Target: probable plastid-lipid-associated protein 8, chloroplastic, from Mesangiospermae.

Target sequence: MAATASSLTIASSFSEPRTQIHSSRRLNLPLQYSIPYKVLRSRSRRLGLVVSSVSAPNVELRTGPDDLISTLLSKVANSDGGVTLSPEQHKEVAQVAGELQKYCVKEPVKNPLIFGDWEVVYCSRPTSPGGGYRSVIGRLFFKTKEMIQAIDAPDIVRNKVSINAFGFLDGDVSLTGKLKALDSEWVQVIFEPPEIKVGSLEFKYGFESEVKLRITYVDEKLRLGLGSKGSLFVFRRRQ

Starting binder sequence: MSLLYKALMAFAKAMLEEADDDDDDDDENREFYKNIIEFLERNRDNNEAAIFVLAILLFIFARQKTMKYLFGSDDQ

In silico complex, binder last:
């Protein structure tokens, strides 16, 4: 039984349109001024717990950031990344995040605490039109197992979403990209086309992409970000 | 027919029915799942084709979650 021409045609059809769209947008930015290398090199290599030798933030901001972090994490616990929260609950999360932002270190983008392994635990706008992750059917058959962002010094971002399909198949979708500091609060990441793993099979599929994120809080436990369209993201540092 | 093929067909048909429930935002999803169903039907004895459909769905699901959860971008 020989492979049919229909199999080759379909594989070509799936990959071709996506590649053409992304190739026209690849010429964005050189990443020459991403992150100061000497700060990254001095602390990020020993442990995920990196503390600046100047511990001044500990002295200035003790009236409640730990309580705000605990409250924030409690409000998003078991929410499937925010998917199950009501609009009022999303507003409550935003209020706590706004108070926590007041305790942020100066120039968080330059702070080496941004490096490490982060679990994505919440997004304020989890809705996708047309039955994405809000779909009852989609959520029944595709279960997110974990959603990880690793930020490696000096400028590598590696995202991974692990999904169980239909209760019996595990797959990973990975994105690797380059991080560039845009200013003291904003970063840009240019992601290469995604890599999809199902069992022992690996595919590259999809397009290069660009995202921008404003870092509004970072410490040893937690990172907050605002997307360019105002979505709030909560990242918890992995142990 | 494989278990994966049956699961993908059941899923695609359920998603198509969900899209038909008067949601104007679902026109692109409706066409997509119609195309998935047609492709699977043409390739019902081809397990490699079913695996490609699964990979596409994993990509779409992860892209939606990754783009919206990590950086708020929805255009690329």
């Amino acid at each position: 039984m020989a492979a049919t021409a229909s199999s080759l045609t379909i594989a070509s059809s799936f990959s071709e349109p996506r590649t053409q769209i992304h190739s026209s947008r690849r010429l964005n930015l050189p990443l020459q001024y991403s992150i100061p290398y000497k700060v990254l090199r001095s602390r990020s290599r020993r442990l995920g717990l990196v503390v600046s030798s100047v511990s001044a933030p500990n002295v200035e901001l003790r009236t409640g950031p730990d309580d705000l972090i605990s409250t924030l994490l409690s409000k998003v616990a078991n929410s499937d990344g925010g998917v199950t929260l009501s609009p009022e609950q999303h507003k409550e999360v935003a209020q706590v995040a706004g108070e926590l932002q007041k305790y942020c270190v100066k120039e968080p983008v330059k702070n080496p605490l941004i490096f490490g392994d982060w679990e994505v635990v919440y997004c304020s706008r989890p809705t996708s039109p047309g039955g994405g992750y809000r779909s009852v059917i989609g959520r029944l058959f595709f279960k997110t197992k974990e959603m990880i962002q690793a930020i490696d010094a000096p400028d590598i971002v590696r995202n991974k979403v692990s999904i169980n399909a239909f209760g019996f198949l595990d797959g990973d979708v990975s994105l690797t990209g380059k991080l560039k500091a845009l200013d003291s609060e904003w970063v840009q990441v240019i992601f290469e086309p995604p890599e999809i793993k199902v069992g022992s099979l690996e595919f590259k599929y999809g397009f290069e992409s660009e995202v921008k994120l404003r870092i509004t809080y970072v410490d040893e436990k937690l990172r907050l970000g605002l997307g360019s369209k105002g979505s709030l993201f909560v990242f918890r540092r992995r142990q | 027919m494989s278990l994966l093929y049956k699961a993908l067909m059941a899923f695609a048909k359920a998603m198509l029915e969900e899209a038909d429930d008067d949601d104007d935002d679902d026109d692109e999803n409706r066409e997509f799942y119609k195309n998935i169903i047609e492709f699977l039907e043409r390739n019902r004895d081809n397990n490699e084709a079913a695996i490609f459909v699964l990979a596409i769905l994993l990509f779409i699901f992860a892209r939606q979650k990754t783009m919206k959860y990590l950086f708020g971008s929805d255009d690329q």

Every structure and every outcome below comes from computation; none has been tested at the bench.

### Round 1: F11→H with F71→P

In the binder's helix 1, F11 packs against the target's I137, F141, F142 and F166. F71, near the end of helix 3, has no steady partner. Is predicted binding diminished when F11 becomes histidine and F71 becomes proline?

Yes, it is predicted to be diminished, and the starting design remains the best design so far. Neither new residue has a placement that can be trusted. Histidine is more polar than phenylalanine and so probably suits this greasy patch less well, though proline in a helix may share the blame.

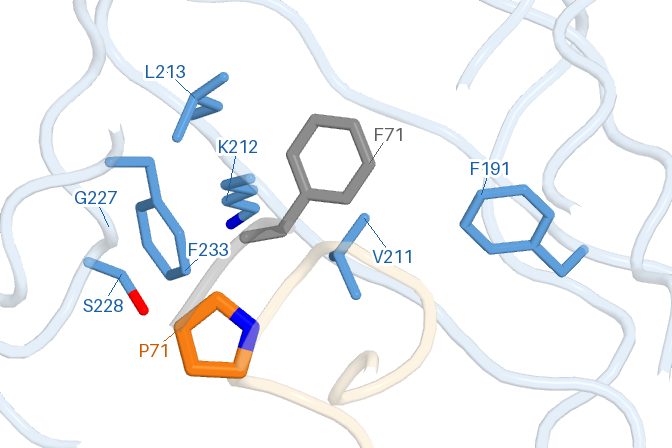
Close-up of F71→P laid onto the earlier design's pose, with the old side chain gray, the new one orange and target residues including F191, V211 and F233 blue. Here and below, any dashes link polar atoms that lie close in one sampled model; the text goes by what most predictions agree on, which may be fewer bonds.

### Round 2: A7→Y with L70→H

The binder's A7, in helix 1, touches the target's F166 and F168. L70, in helix 3, rests on V120 and N159. Could you tell me whether tyrosine at 7 and histidine at 70 make this a weaker binder, by prediction?

Not weaker, just about equivalent, so the best design so far is unchanged. Y7 keeps both phenylalanine contacts. H70 keeps its two and adds M147 and I148, while its backbone hydrogen-bonds to N159. Histidine is probably still large enough to fill the space leucine held.

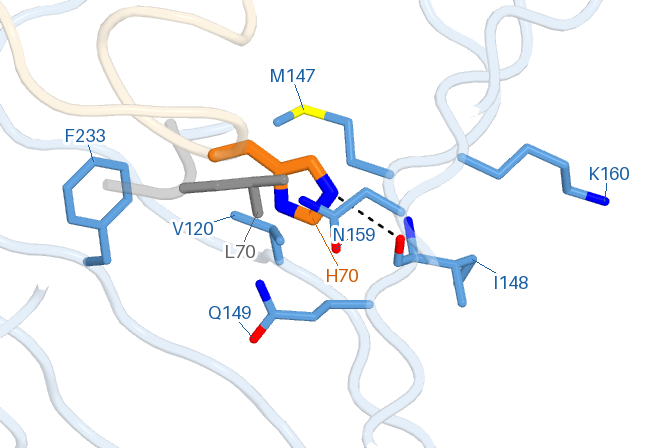
Close-up of L70→H beside the target's V120, M147, I148 and N159.

### Round 3: A14→F with F59→M

A14 is a small helix 1 residue against the target's I137. F59, in helix 3, packs on P194, I196 and Y205. If we introduced phenylalanine at 14 and methionine at 59, should we expect the binder to improve?

No, the prediction is a steep decline, and the mutations are not kept. Neither new side chain is placed reliably. Phenylalanine is far bulkier than alanine and may crowd the interface at 14, but the loss of F59's ring could matter too.

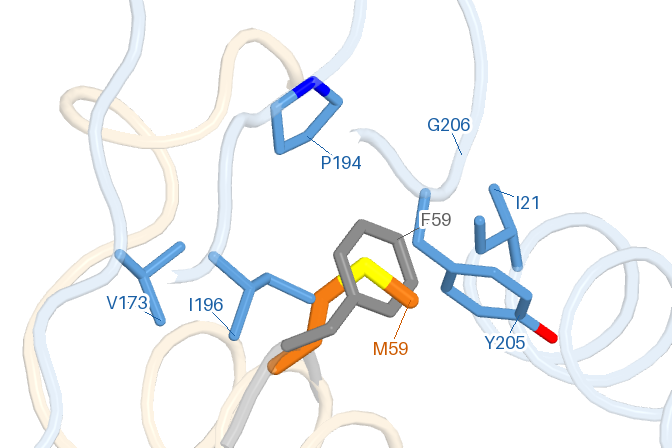
Close-up of F59→M near the target's P194, I196 and Y205.

### Round 4: L3→M with L58→R

L3, at the start of helix 1, packs on the target's F168. L58, in helix 3, sits against F142 and I163. Is predicted binding diminished when L3 becomes methionine and L58 becomes arginine?

Yes, greatly, and the best design so far stands. The model finds no dependable position for either residue. Methionine is a mild swap for leucine, whereas arginine brings a positive charge to a greasy surface, so L58→R is the likelier culprit, though the pair was never separated.

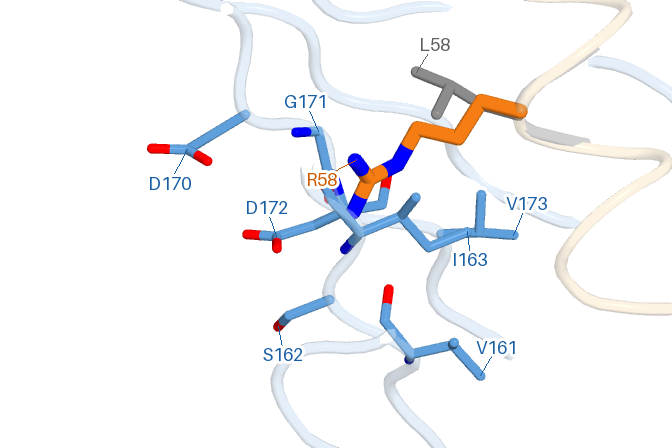
Close-up of L58→R laid onto the earlier design's pose, near the target's V161, I163, D170 and V173.

### Round 5: N43→R with K68→D

N43 lies in a binder loop and has no steady contact. K68, in helix 3, packs on the target's S128. Might the change to arginine at 43 and aspartate at 68 make this a weaker binder, by prediction?

Not weaker; much stronger, according to the model. Both mutations are carried forward in a new best design so far. R43 still touches nothing steadily. D68 forms a salt bridge with the target's R134, hydrogen-bonds to S128 and Y133, and packs on P126 and Y133. A negative charge plausibly suits R134 where lysine's positive one would not, but the pose also shifts, and no variant isolates either mutation.

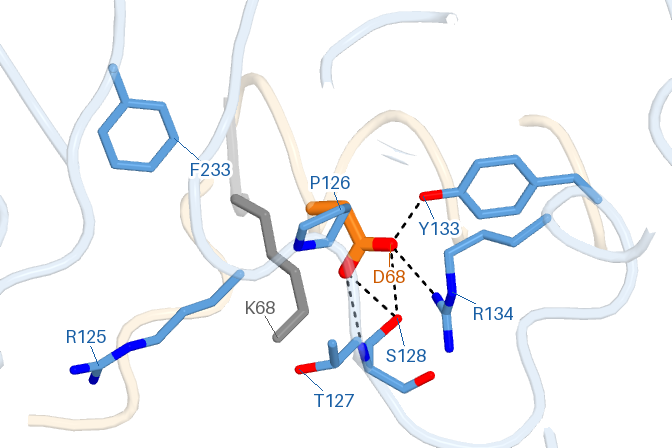
Close-up of K68→D among the target's P126, S128, Y133 and R134.

### Round 6: L8→Y with T66→L

L8, in helix 1, packs on the target's F166. T66, in helix 3, packs on V173 and L175. If we introduced tyrosine at 8 and leucine at 66, should we expect improvement?

No, a large decline is predicted, and the best design so far is retained. Y8 still meets F166, and L66 meets V161 and L175 but loses V173. The pose shifts: the binder's F59 leaves F203, R63 leaves Y205 and K65 leaves I163. The added bulk may have pushed these neighbors out of place.

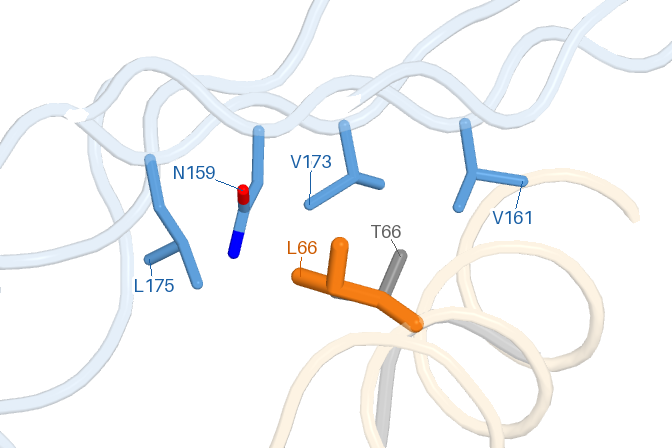
Close-up of T66→L beside the target's N159, V161, V173 and L175.

### Round 7: Q64→L with M67→F

In helix 3, the binder's Q64 hydrogen-bonds to the backbone of the target's P129 and G132 and packs on G130 and Y133. M67 has no steady contact. Is predicted binding diminished when Q64 becomes leucine and M67 becomes phenylalanine?

Yes, diminished, and neither mutation is kept. L64 holds only Y133, and F67 finds no steady partner. The binder shifts, with L54 losing A165 and F166 while L3 and L4 gain F168 and L169. The contacts don't show which mutation costs more.

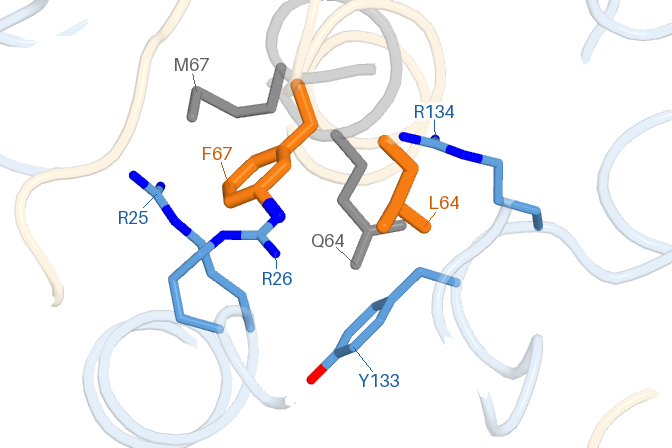
Close-up of Q64→L and M67→F, with the old binder laid onto the new pose, near the target's R25, R26, Y133 and R134.

### Round 8: I36→Y with A62→Y

I36, in helix 2, has no steady contact. A62, in helix 3, lightly touches the target's I163 and V173. I wonder whether you could tell me if tyrosine at both positions makes a weaker binder, by prediction?

Yes, a much weaker one, so the best design so far holds. Neither tyrosine is placed with confidence. At 62, a large ring replaces a small methyl group beside the target, and crowding is a reasonable suspicion.

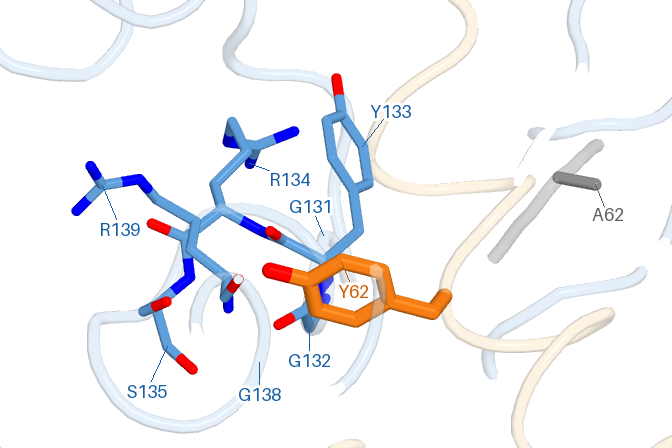
Close-up of A62→Y laid onto the earlier design's pose, near the target's G132, Y133, R134 and G138.

### Round 9: I36→Y with L54→F

I36 is again the helix 2 residue without a steady contact. L54, in helix 3, packs on the target's F142, A165, F166, F168 and L169. If we introduced tyrosine at 36 and phenylalanine at 54, should we expect the binder to improve?

No, the model expects a large drop, and the best design so far survives. Y36 touches nothing steadily. F54 gains V198 but gives up F142 and F168, and the binder's L58 loses F142, A165 and L169. Phenylalanine's larger ring may disturb this close-packed patch, even though L3, L4 and A7 gain contacts.

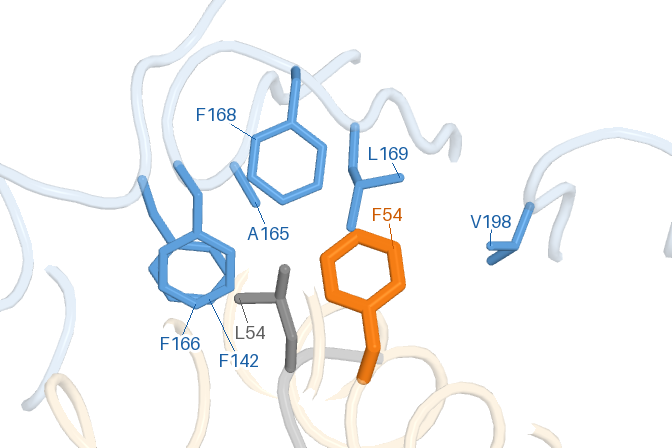
Close-up of L54→F among the target's F142, A165, F166, F168, L169 and V198.

### Round 10: Q64→A with F71→P

Q64 has its hydrogen bonds to the backbone of the target's P129 and G132. F71 now packs on L175, F191 and S209. Is predicted binding diminished when Q64 becomes alanine and F71 becomes proline?

Yes, severely, and the best design so far is unaltered. A64 has no steady contact, and P71 only grazes L175 and S209, with F191 gone. Proline fits poorly within a helix and lacks the aromatic ring, which may explain much of the fall, but the pair leaves A64's share open.

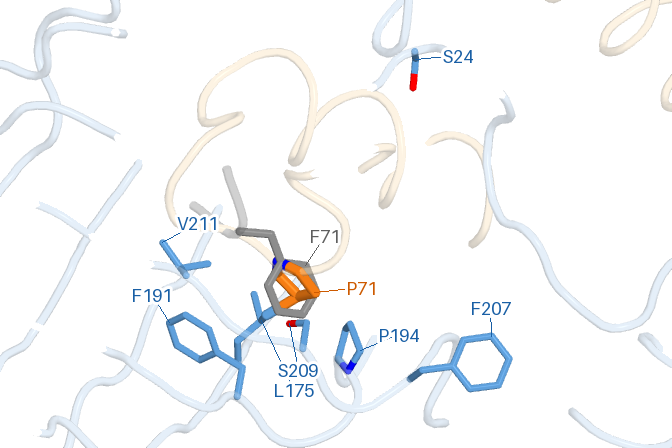
Close-up of F71→P near the target's L175, F191, S209 and V211.

### Round 11: K65→E with F71→I

K65, in helix 3, forms a salt bridge with the target's D80, hydrogen-bonds to T144 and packs on Y133, T144, M147, V161 and I163. F71 packs on L175, F191 and S209. Would glutamate at 65 and isoleucine at 71 make the binder weaker, by prediction?

Yes, far weaker, and the mutations are dropped. E65 keeps the T144 hydrogen bond and pairs with R134, but its packing disappears. I71 holds L175 and V211 without F191. Glutamate's negative charge cannot pair with D80, one plausible cost among several.

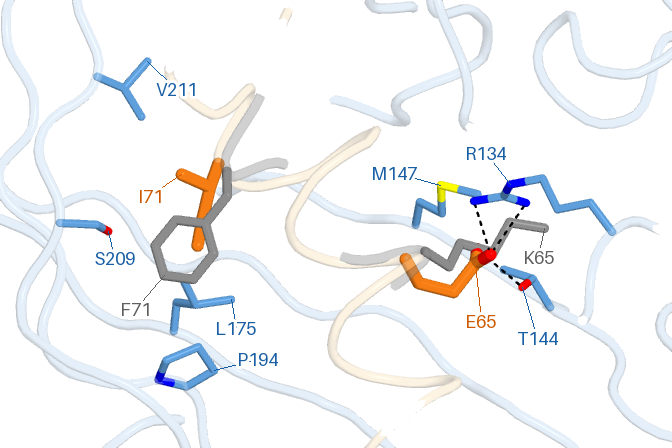
Close-up of K65→E and F71→I near the target's R134, T144, M147, L175 and V211.

### Round 12: K65→Q with D68→E

K65 has the contacts just described. D68 forms its salt bridge with the target's R134 and hydrogen-bonds to S128 and Y133. If we introduced glutamine at 65 and glutamate at 68, should we expect improvement?

No, a decline is predicted, and the best design so far persists. Q65 keeps T144 and M147 but loses D80. E68 leaves R134 for G227, S228, K229 and S231, in a different pose. Glutamate has the same charge as aspartate but a longer side chain, which may favor this other arrangement.

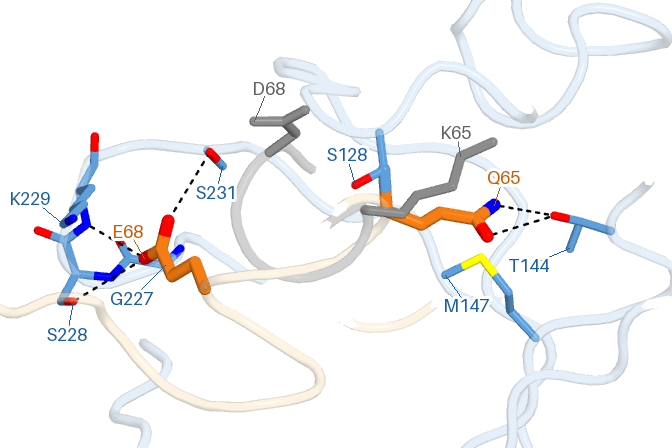
Close-up of K65→Q and D68→E, with the old binder laid onto the new pose, near the target's S128, T144, M147, K229 and S231.

### Round 13: I36→P with F71→A

I36 still lacks a steady contact, and F71 still packs on the target's L175, F191 and S209. Is predicted binding diminished when I36 becomes proline and F71 becomes alanine?

Yes, by a wide margin, and the best design so far does not change. Neither residue is placed reliably. Proline may disrupt helix 2, while alanine removes F71's ring; the result cannot divide the damage between them.

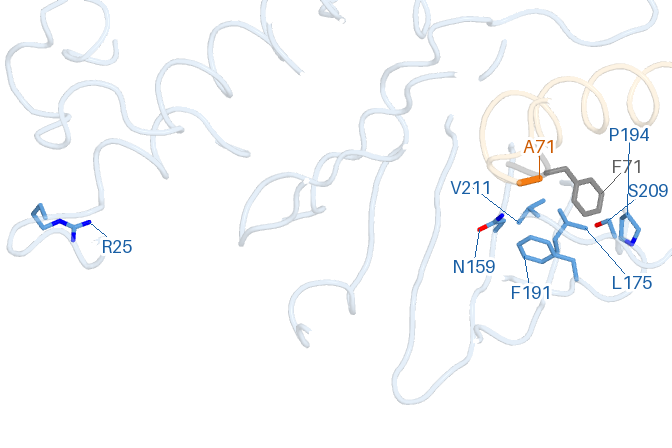
Close-up of F71→A near the target's L175, F191, P194 and V211.

### Round 14: D25→K with Q64→A

D25 is a loop residue with no steady contact. Q64 hydrogen-bonds to the backbone of the target's P129 and G132 and packs on G130 and Y133. Can you say whether lysine at 25 and alanine at 64 make the binder weaker, by prediction?

Not weaker; stronger, the model suggests. Both mutations enter the new best design so far. K25 still has no steady contact, and A64 keeps only Y133. Even K65's salt bridge with D80 is lost, while F71 gains V211. These contacts do not explain the gain, and neither mutation can claim it alone.

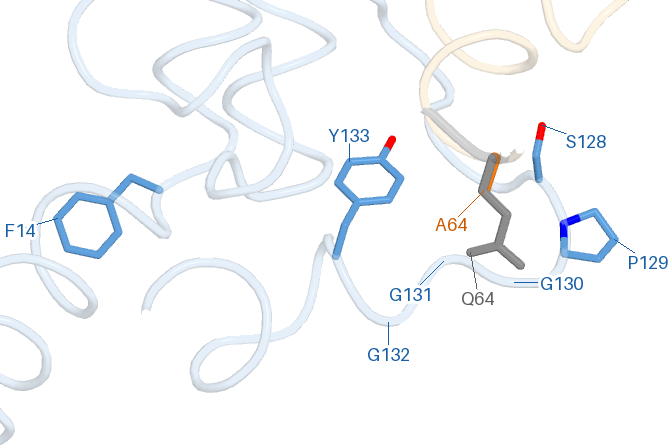
Close-up of Q64→A near the target's P129, G130, G132 and Y133.

### Round 15: E18→Y with I51→L

E18, in helix 1, hydrogen-bonds to the target's S135 and to the backbone of I137. I51, in helix 3, packs on F168. If we introduced tyrosine at 18 and leucine at 51, should we expect the binder to improve?

No, expect a decline, says the prediction, and the best design so far is kept. L51 still packs on F168, but Y18 only packs on S135. Losing glutamate's hydrogen bonds is a likely cost, although the whole pose shifts.

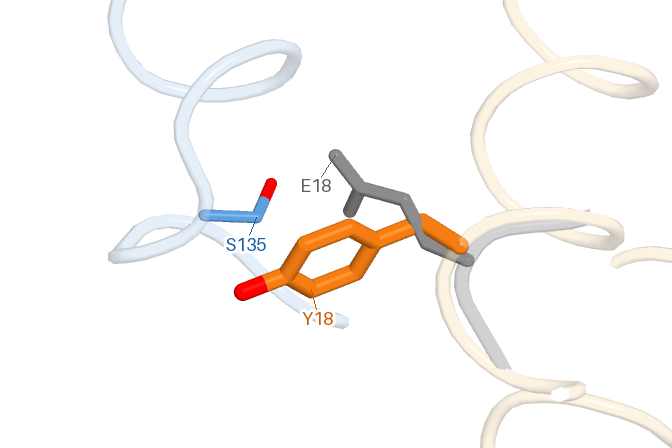
Close-up of E18→Y, with the old binder laid onto the new pose, beside the target's S135.

### Round 16: Y69→W with F71→Q

Y69, in helix 3, hydrogen-bonds to the backbone of the target's D80 and G81 and packs on V120, Y122, C123, P126 and M147. F71 packs on L175, F191, P194 and V211. Is predicted binding diminished when Y69 becomes tryptophan and F71 becomes glutamine?

Yes, drastically, and neither mutation stays. W69 packs on Q149 and F233 instead, and Q71 only brushes S209, V211 and K229. Tryptophan lacks tyrosine's hydroxyl and is larger, so it may not fit the same site; polar Q71 may add to the loss.

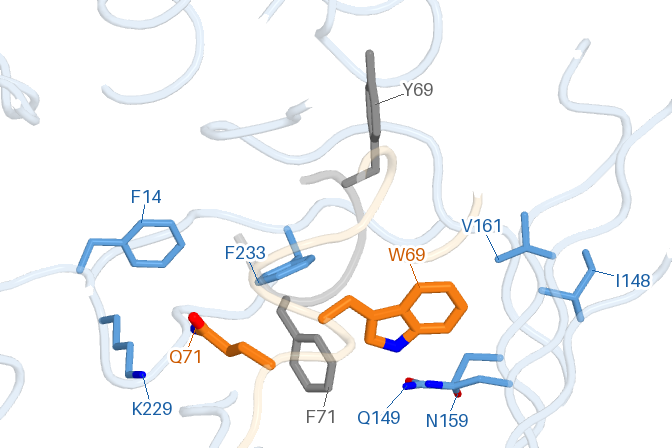
Close-up of Y69→W and F71→Q, with the old binder laid onto the new pose, near the target's I148, Q149, K229 and F233.

### Round 17: L70→G with F71→A

L70 packs on the target's N159, K160 and V161, and its backbone hydrogen-bonds to N159. F71 keeps its greasy partners L175, F191, P194 and V211. Would glycine at 70 and alanine at 71 make this a weaker binder, by prediction?

Yes, much weaker, and the best design so far is untouched. Neither new residue has a steady contact. Removing two large side chains side by side probably leaves this end of the helix with little to hold it.

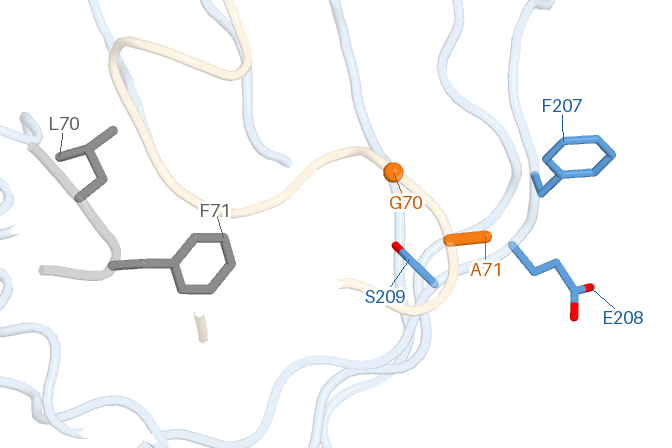
Close-up of L70→G and F71→A, with the old binder laid onto the new pose, near the target's F207, E208 and S209.

### The final design

The overall best is the design from round 14, carrying D25→K, N43→R, Q64→A and K68→D. It is predicted to bind far better than the start.

Final binder sequence: MSLLYKALMAFAKAMLEEADDDDDKDDENREFYKNIIEFLERRRDNNEAAIFVLAILLFIFARAKTMDYLFGSDDQ

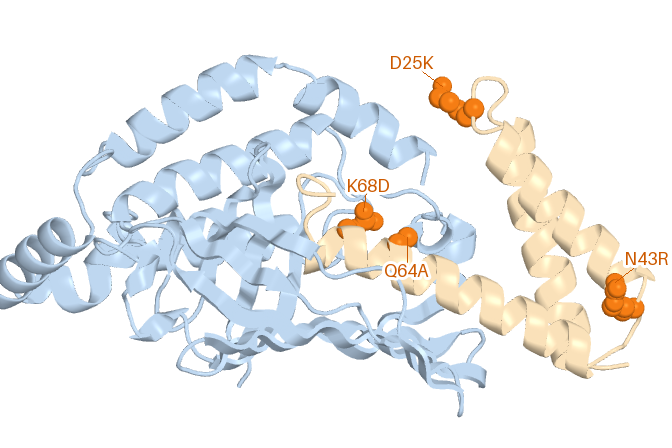
The whole final complex, with the target pale blue, the binder pale orange and the side chains that differ from the start shown as orange spheres.

### What this target wants from a binder

The predictions favor two helices that lay a greasy face on the target. In helix 1, L4, A7, L8, F11, A14 and M15 meet F166, F168, I137 and their neighbors. In helix 3, L54, L57, L58, F59 and F61 continue that surface. Large or charged replacements here tend to accompany losses, though Y7 was tolerated alongside H70 in the starting design.

Polar positions need particular shapes. The model favors aspartate at 68, near R134, S128 and Y133; lysine and glutamate both did worse there, each with a second mutation in play. Lysine at 65, glutamate at 18 and tyrosine at 69 also look worth keeping. At 64, alanine is accepted in the final design, but its results depend on its partner mutation.

Position 71 seems to want phenylalanine against L175, F191, P194 and V211: proline, isoleucine, alanine and glutamine all came with declines, never tested alone. At 70, a side chain with some bulk looks safer than glycine. Best avoided, on these predictions, are proline within the helices, charge on the greasy face and extra bulk where a small residue already fits.